Student: The target is a U-box domain-containing protein from a eukaryote, possibly just one domain of it. Where does the nanobody sit?

Tutor: On a surface formed by the target's N-terminal stretch, nearby loops and parts of its helices. All structures and binding effects here are computed predictions, not laboratory measurements.

Student: Here is the target: EPPDDFFCPITTEVMSEPVMAADGQSYERSAIERWLATKSTSPLTGEALENTGLFPNYSLRRMIRQWQE

And the starting nanobody: EVQLVESGGGLVQAGGSLRLFCAASGFKFRIRDVAWLRQAPGKRREWVADIRFRGITNYADSVKDRFTISRDNAKNTVSLQMNSLKPEDTAIYFCARVVNLLFFQDGGDEEGVDYWGQGTQVTVSS

The two are predicted to dock like this:
Amino acid sequence: EPPDDFFCPITTEVMSEPVMAADGQSYERSAIERWLATKSTSPLTGEALENTGLFPNYSLRRMIRQWQE
Amino acid sequence: EVQLVESGGGLVQAGGSLRLFCAASGFKFRIRDVAWLRQAPGKRREWVADIRFRGITNYADSVKDRFTISRDNAKNTVSLQMNSLKPEDTAIYFCARVVNLLFFQDGGDEEGVDYWGQGTQVTVSS
Repeated sequence: EPPDDFFCPITTEVMSEPVMAADGQSYERSAIERWLATKSTSPLTGEALENTGLFPNYSLRRMIRQWQE
Repeated sequence: EVQLVESGGGLVQAGGSLRLFCAASGFKFRIRDVAWLRQAPGKRREWVADIRFRGITNYADSVKDRFTISRDNAKNTVSLQMNSLKPEDTAIYFCARVVNLLFFQDGGDEEGVDYWGQGTQVTVSS
């Protein structure tokens, strides 16, 4: 059973390309990119984000891939 | 088999309180967002409140400060505490499993829901 942290808060599925947003949370890249196309708020809290930057979460991606092996 | 079963509805005087429950089964409950929606006679179904899988809650303006949504991951239940009830709160209340926040969004949209309960009637008399 995957840890809860492996699931994207937007899609409710295990992430394949986790990226970190300005709220410090990781999301599936395609989902958060689509979210940020029309919104500037955190999907988890509804609070405004300081910026719309996204950074790959390589550590989380590695953990997810290892779990899937 | 996914199931959502609502309970706790009934008849109550204006100003009264009710607590609704939604029992979930057949899926990994603690990673899913759950919403309450309601449908008054002759109206479209409207979003009331939702609770994200990490516990963050959102409310429609019409019920804010009167309703409280909560979840118990150990019991696979979501509750809706409804206080200071008004006749306009009269509706069938549905528990719903959110499939994707992109379609559901903070205003509540039925397209973001993949399973519904059968509903529980709440009637508030004046």

Numbering runs sequentially along each chain, without an antibody scheme. Each step changes the reference, the best nanobody so far. What about Phe53→Leu with Phe103→Asp?

Tutor: Phe53 in CDR2 rests on target Pro9, while Phe103 in CDR3 grazes target Arg34. Predicted binding is improved, and both changes stay. Leu53 reaches target Pro9 and Leu44, Asp103 has no lasting partner, and binder Asp106 takes over from Gln105 at target Lys39. Leucine may fit that nonpolar patch better, but neither change is isolated.

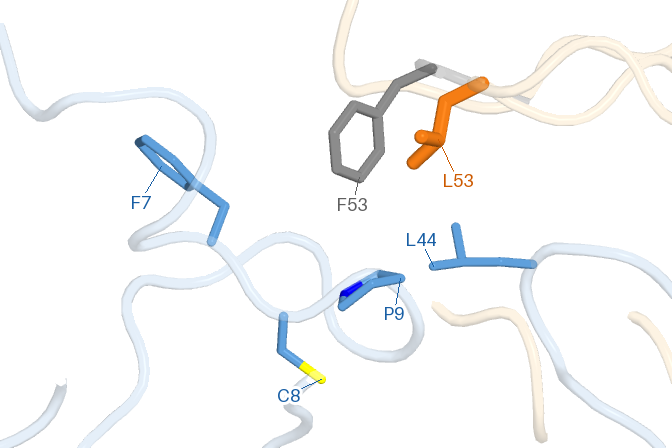
Phe53→Leu near target Phe7, Pro9 and Leu44, with the old side chain gray, the new orange and target residues blue. Throughout, dashed lines are the polar contacts of just the one model drawn; the text follows the consensus of the predictions, so the two can differ.

Student: And Leu102→Tyr?

Tutor: This CDR3 leucine lies against target Ile10, Ala31, Arg34 and Trp35. The change is predicted to stabilize the complex and is kept. Tyrosine retains most of that packing and hydrogen-bonds to the target's Ala31 backbone, a plausible source of the gain. The pose also shifts, bringing binder Arg30 to target Glu1.

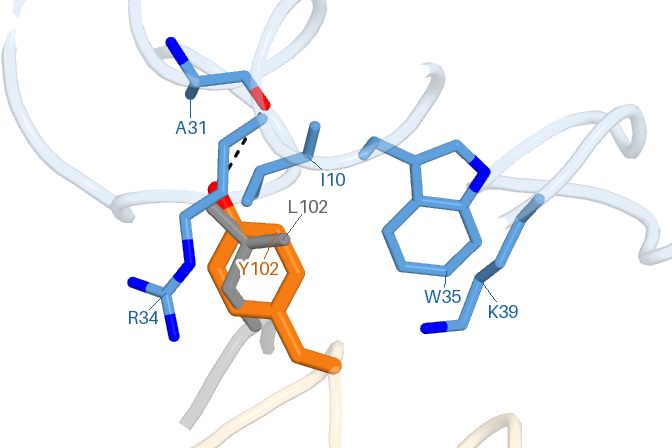
Leu102→Tyr beside target Ile10, Ala31, Arg34 and Trp35.

Student: What does Arg54→Tyr do?

Tutor: Arg54 in CDR2 touches target Pro9 and hydrogen-bonds to target Gln25 and the Phe7 and Ser26 backbones. Predicted binding is reduced, so the reference stands. Tyrosine only leans on target Leu44, which probably cannot repay the lost hydrogen bonds in this setting.

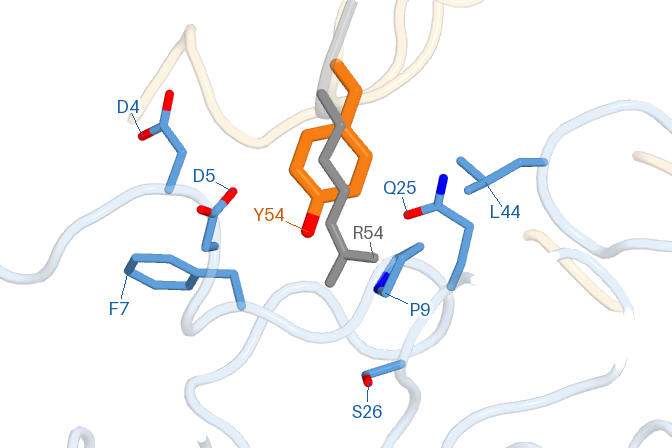
Arg54→Tyr near target Phe7, Gln25, Ser26 and Leu44.

Student: Asp33→Asn with Gly112→Ala?

Tutor: Asp33 in CDR1 brushes target Pro9; Gly112 in CDR3 has no regular partner. The calculation disfavors the pair. Neither new residue engages much, and binder Leu101 loses target Trp35 and Pro43, suggesting an indirect cost.

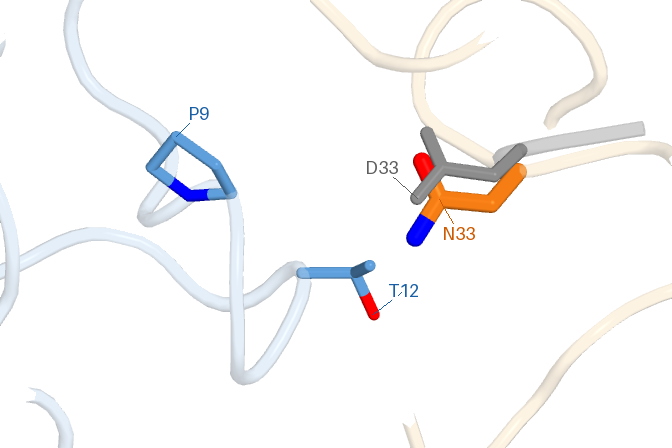
Asp33→Asn beside target Pro9 and Thr12.

Student: How about Arg30→Ile, Ile56→Trp, Asn58→Met and Tyr102→Asp?

Tutor: Arg30 in CDR1 forms salt bridges with target Glu1 and Asp4. Ile56 and Asn58 in CDR2 meet target Leu44, and Tyr102 lies against target Trp35 and its neighbors. The set is predicted to be strongly deleterious. No reliable pose emerges, though losing both charge pairing and aromatic packing could explain it.

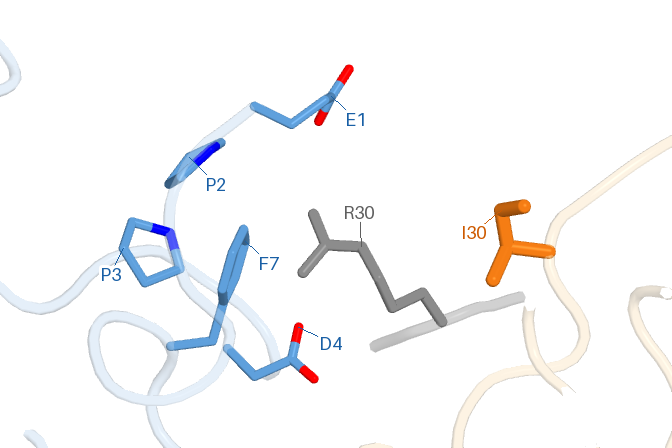
Arg30→Ile, laid onto the earlier pose, near target Glu1, Pro2 and Asp4.

Student: And Arg30→Pro, Leu53→Val, Gly55→Asp and Gly108→Asp?

Tutor: Arg30 holds those same acids, Leu53 now touches target Phe7, and neither glycine has a steady contact. This variant is predicted to bind more weakly. Pro30 merely rests on target Glu1, Val53 meets target Pro9, and the aspartates find no partner. The missing salt bridges likely contribute.

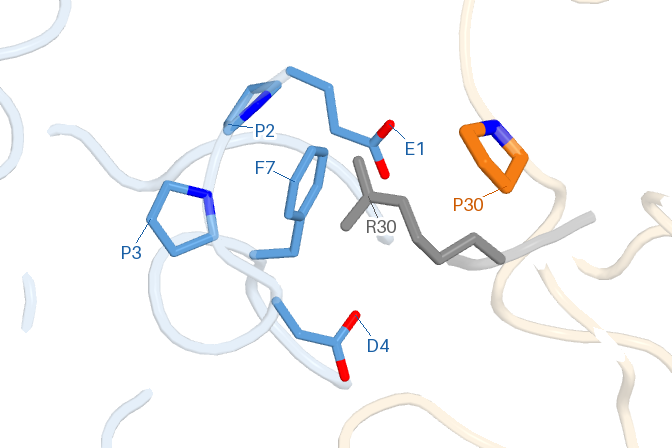
Arg30→Pro beside target Glu1, Pro2 and Asp4.

Student: What of Arg52→Ser with Asp106→Glu?

Tutor: Arg52 in CDR2 bonds to the target's Pro43 backbone and touches its Leu44; Asp106 in CDR3 pairs with target Lys39. Predicted binding is sharply reduced, with no trustworthy pose. Serine may be too short to replace arginine, but glutamate could share the blame.

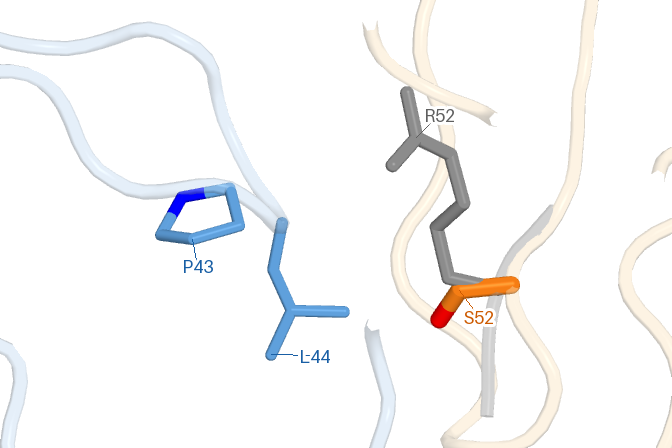
Arg52→Ser near target Pro43 and Leu44.

Student: Leu101→Phe alone?

Tutor: Leu101 in CDR3 nestles among target Ile10, Trp35 and Pro43. The change is predicted to destabilize the complex greatly. Phenylalanine loses target Ile10, and neighboring Tyr102 loses target Ala31 and Arg34. The ring seems too bulky for this hydrophobic spot.

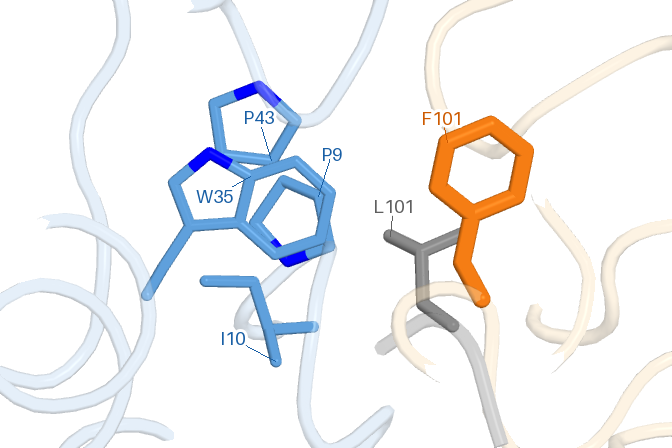
Leu101→Phe among target Ile10, Trp35 and Pro43.

Student: And Leu53→Val with Phe104→Leu?

Tutor: Leu53 contacts target Phe7, while Phe104 in CDR3 has no persistent contact. The calculation strongly disfavors the pair. The placement is uncertain, so contacts cannot explain why.

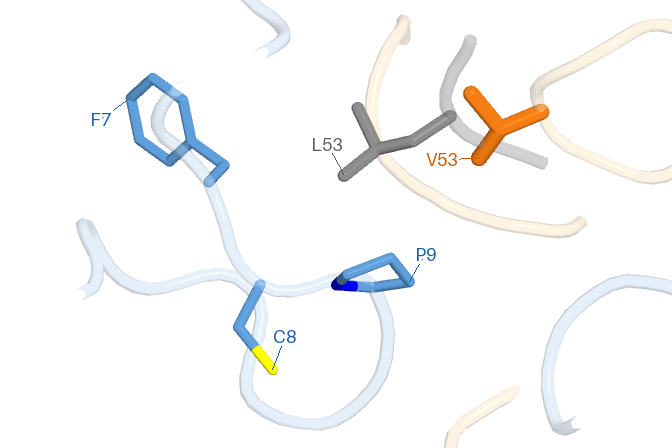
Leu53→Val near target Phe7, Cys8 and Pro9.

Student: What about Ile31→Pro, Arg32→Lys, Tyr102→Pro and Asp106→Glu?

Tutor: In CDR1, Ile31 touches target Phe7 and Arg32 target Thr12. Tyr102 and Asp106 hold the target's Trp35 and Lys39 region. Much weaker binding is predicted, without a dependable pose. Prolines restrict the backbone and may distort both loops.

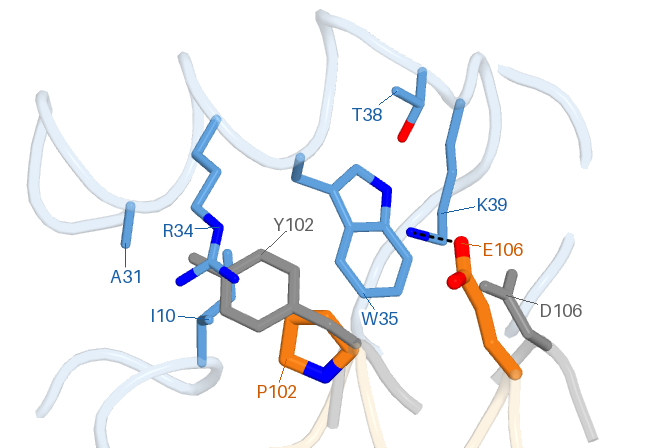
Tyr102→Pro and Asp106→Glu near target Arg34, Trp35 and Lys39.

Student: Lys28→Asp with Asp106→Arg?

Tutor: Lys28 in CDR1 skims target Glu1, and Asp106 pairs with target Lys39. These reversals are predicted to be highly deleterious. The pose is unresolved, but each could put like charges together.

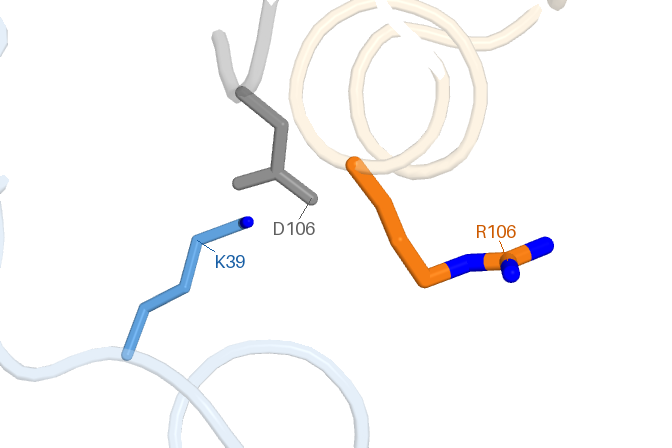
Asp106→Arg beside target Lys39.

Student: And Arg52→Tyr with Arg54→Tyr?

Tutor: Both arginines hydrogen-bond to the target's backbone, at Pro43 for the former and Phe7 and Ser26 for the latter. Predicted binding is greatly reduced. There is no clear pose to inspect; losing those bonds together is a possible cause.

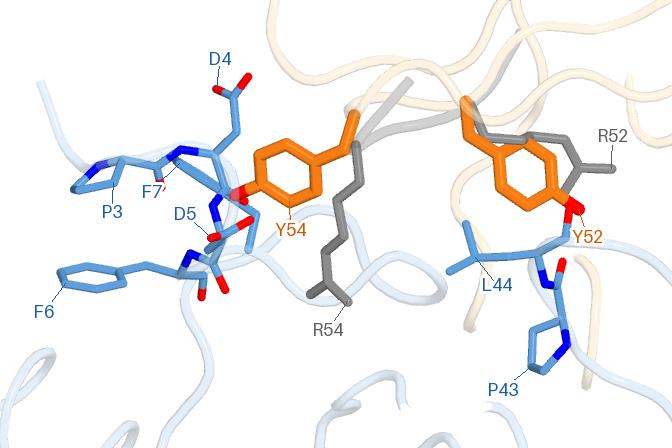
Arg52→Tyr and Arg54→Tyr, laid onto the earlier pose, near target Asp5, Phe7, Pro43 and Leu44.

Student: How about Phe29→His, Arg54→Tyr, Val99→Lys and Asn100→Asp?

Tutor: Arg54 has its hydrogen bonds, while Phe29 in CDR1 and the two CDR3 residues lack stable contacts. The combination is predicted to bind more tightly and becomes the reference. In a shifted pose, His29 meets target Pro2 and Phe7, and Tyr54 lies on target Asp4 and Leu44 while hydrogen-bonding to Asp5. Lys99 makes a backbone hydrogen bond to target Thr12, and binder Arg32 gains a salt bridge with target Glu1. Tyrosine apparently suits this new arrangement, though no single change can take the credit.

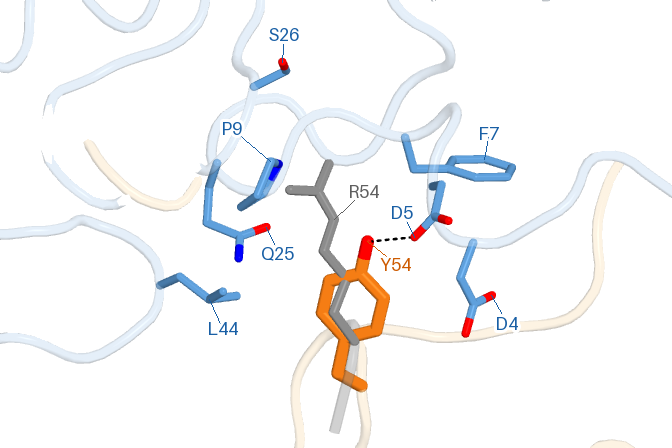
Arg54→Tyr near target Asp4, Asp5 and Leu44.

Student: What does Asp100→Lys do?

Tutor: Asp100 only grazes target Ile10, Thr11 and Arg34. The change is strongly disfavored by the calculation and leaves no reliable pose. Lysine may be repelled by the target's Arg34.

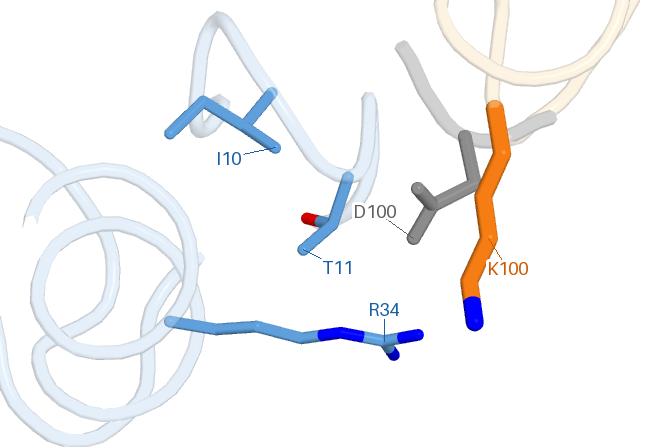
Asp100→Lys beside target Ile10, Thr11 and Arg34.

Student: And Arg32→Lys, Asp33→His, Asp100→Trp and Leu101→Val?

Tutor: Arg32 engages target Glu1, Pro2, Asp4 and Phe7, and Asp33 touches target Thr12. Asp100 makes its glancing contacts, and Leu101 fills its hydrophobic spot. The set is predicted to destabilize the complex. Lys32 keeps the salt bridges, Val101 keeps leucine's partners, and His33 loosens. Trp100 spreads over target Ile10, Thr11, Ala31 and Arg34, perhaps crowding binder Tyr102, which loses target Arg34 and Trp35.

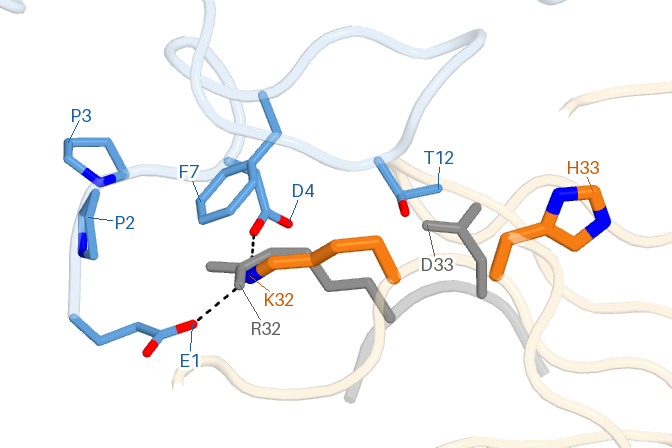
Arg32→Lys and Asp33→His near target Glu1, Asp4, Phe7 and Thr12.

Student: Asp106→Asn with Asp109→Phe?

Tutor: Asp106 has its salt bridge to target Lys39; Asp109, also in CDR3, has no lasting partner. The pair is predicted to be beneficial and is carried forward. Asn106 hydrogen-bonds to that lysine, Phe109 stays unengaged, and binder Asp100 gains a salt bridge with target Arg34. That bridge may help, but the contacts do not show which change matters.

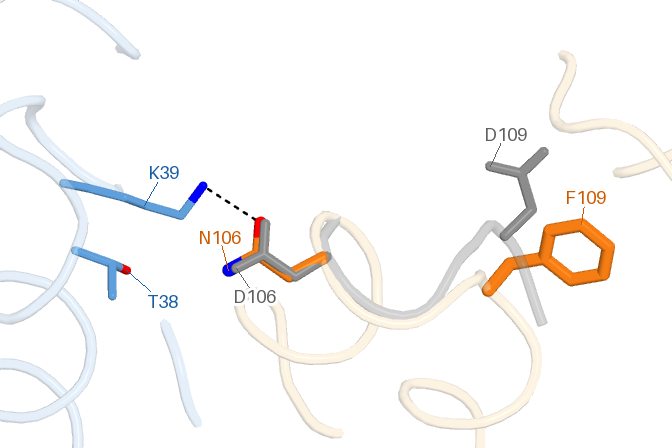
Asp106→Asn and Asp109→Phe with target Thr38 and Lys39.

Student: What about His29→Arg, Tyr54→Ser, Arg97→Lys and Asp103→Leu?

Tutor: His29 rests on target Pro2 and Phe7, and Tyr54 spans target Asp4, Asp5 and Leu44. In CDR3, Arg97 brushes target Glu13, and Asp103 now pairs with target Arg34. Predicted binding is much reduced. Arg29 touches target Glu1 and Phe7, but the other replacements hold nothing steadily. Losing the ring and the salt bridge probably contributes.

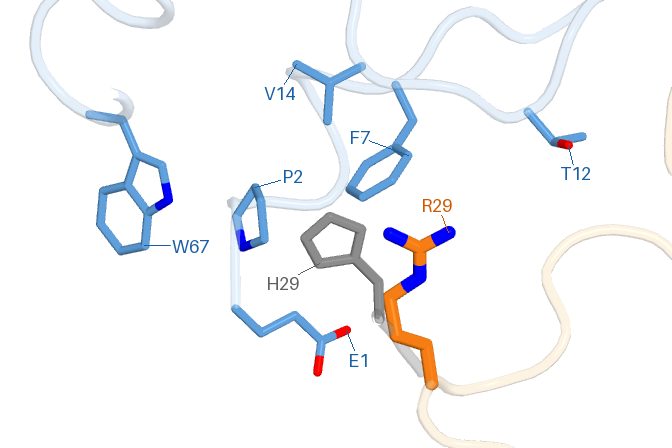
His29→Arg near target Glu1, Pro2 and Phe7.

Student: And Tyr54→Thr alone?

Tutor: Tyr54 still links target Asp4, Asp5 and Leu44. The variant is predicted to bind far more weakly. Threonine makes no lasting contact, and binder Arg30 and Arg32 lose their salt bridges to target Glu1. The ring's reach may therefore steady CDR1's grip too.

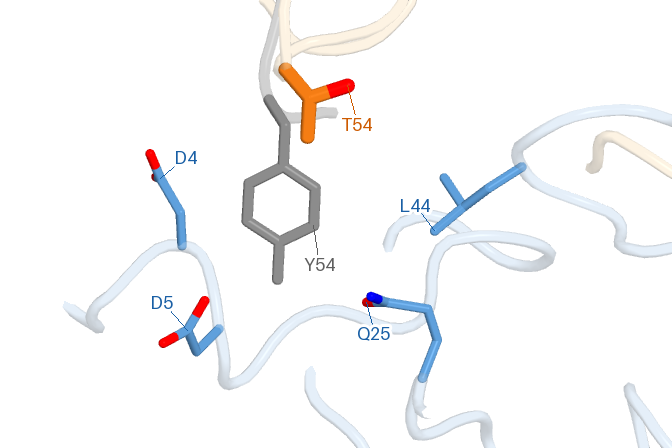
Tyr54→Thr beside target Asp4, Asp5 and Leu44.

Student: Which design comes out best overall?

Tutor: The one carrying Phe29→His, Phe53→Leu, Arg54→Tyr, Val99→Lys, Asn100→Asp, Leu102→Tyr, Phe103→Asp, Asp106→Asn and Asp109→Phe. It is predicted to bind far more tightly than the start, with a confidently modelled interface.

Its sequence is: EVQLVESGGGLVQAGGSLRLFCAASGFKHRIRDVAWLRQAPGKRREWVADIRLYGITNYADSVKDRFTISRDNAKNTVSLQMNSLKPEDTAIYFCARVKDLYDFQNGGFEEGVDYWGQGTQVTVSS

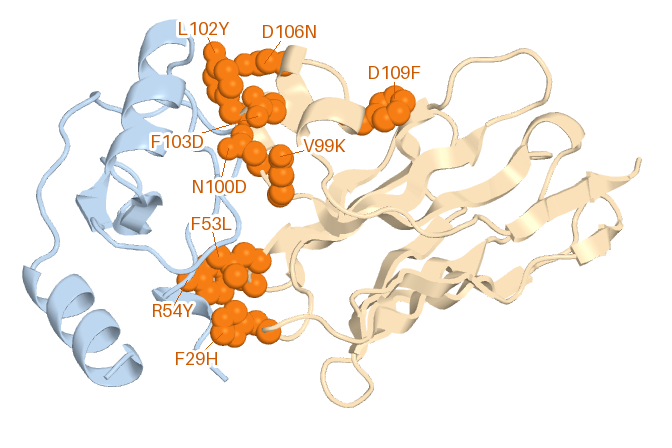
The final complex, with the target pale blue, the binder pale orange and side chains that differ from the start as orange spheres.

Student: So what does this target want from a binder?

Tutor: The predictions favor a hydrophobic center flanked by matching charges. At the center, binder Leu101 fits among target Ile10, Trp35 and Pro43, while CDR3 makes backbone hydrogen bonds with target Ile10 and Thr12. Binder position 102 favors tyrosine, which ends up against target Arg34, Trp35 and Lys39, hydrogen-bonded to Thr38.

On one flank, binder Arg30 and Arg32 pair with target Glu1 and Asp4, while binder His29 and Leu53 cover target Phe7. Position 54 favors a long side chain that can hydrogen-bond: arginine in the earlier pose, tyrosine in the final one. On the other flank, binder Asp100 and Asp103 meet target Arg34, and binder Asn106 offers a polar partner to target Lys39.

The predictions argue against phenylalanine at binder position 101, lysine at 100 and short side chains at 54. Removing Arg30 or Arg52, placing arginine at 106 and putting prolines in the contact loops also look unfavorable, though those changes appear only alongside others.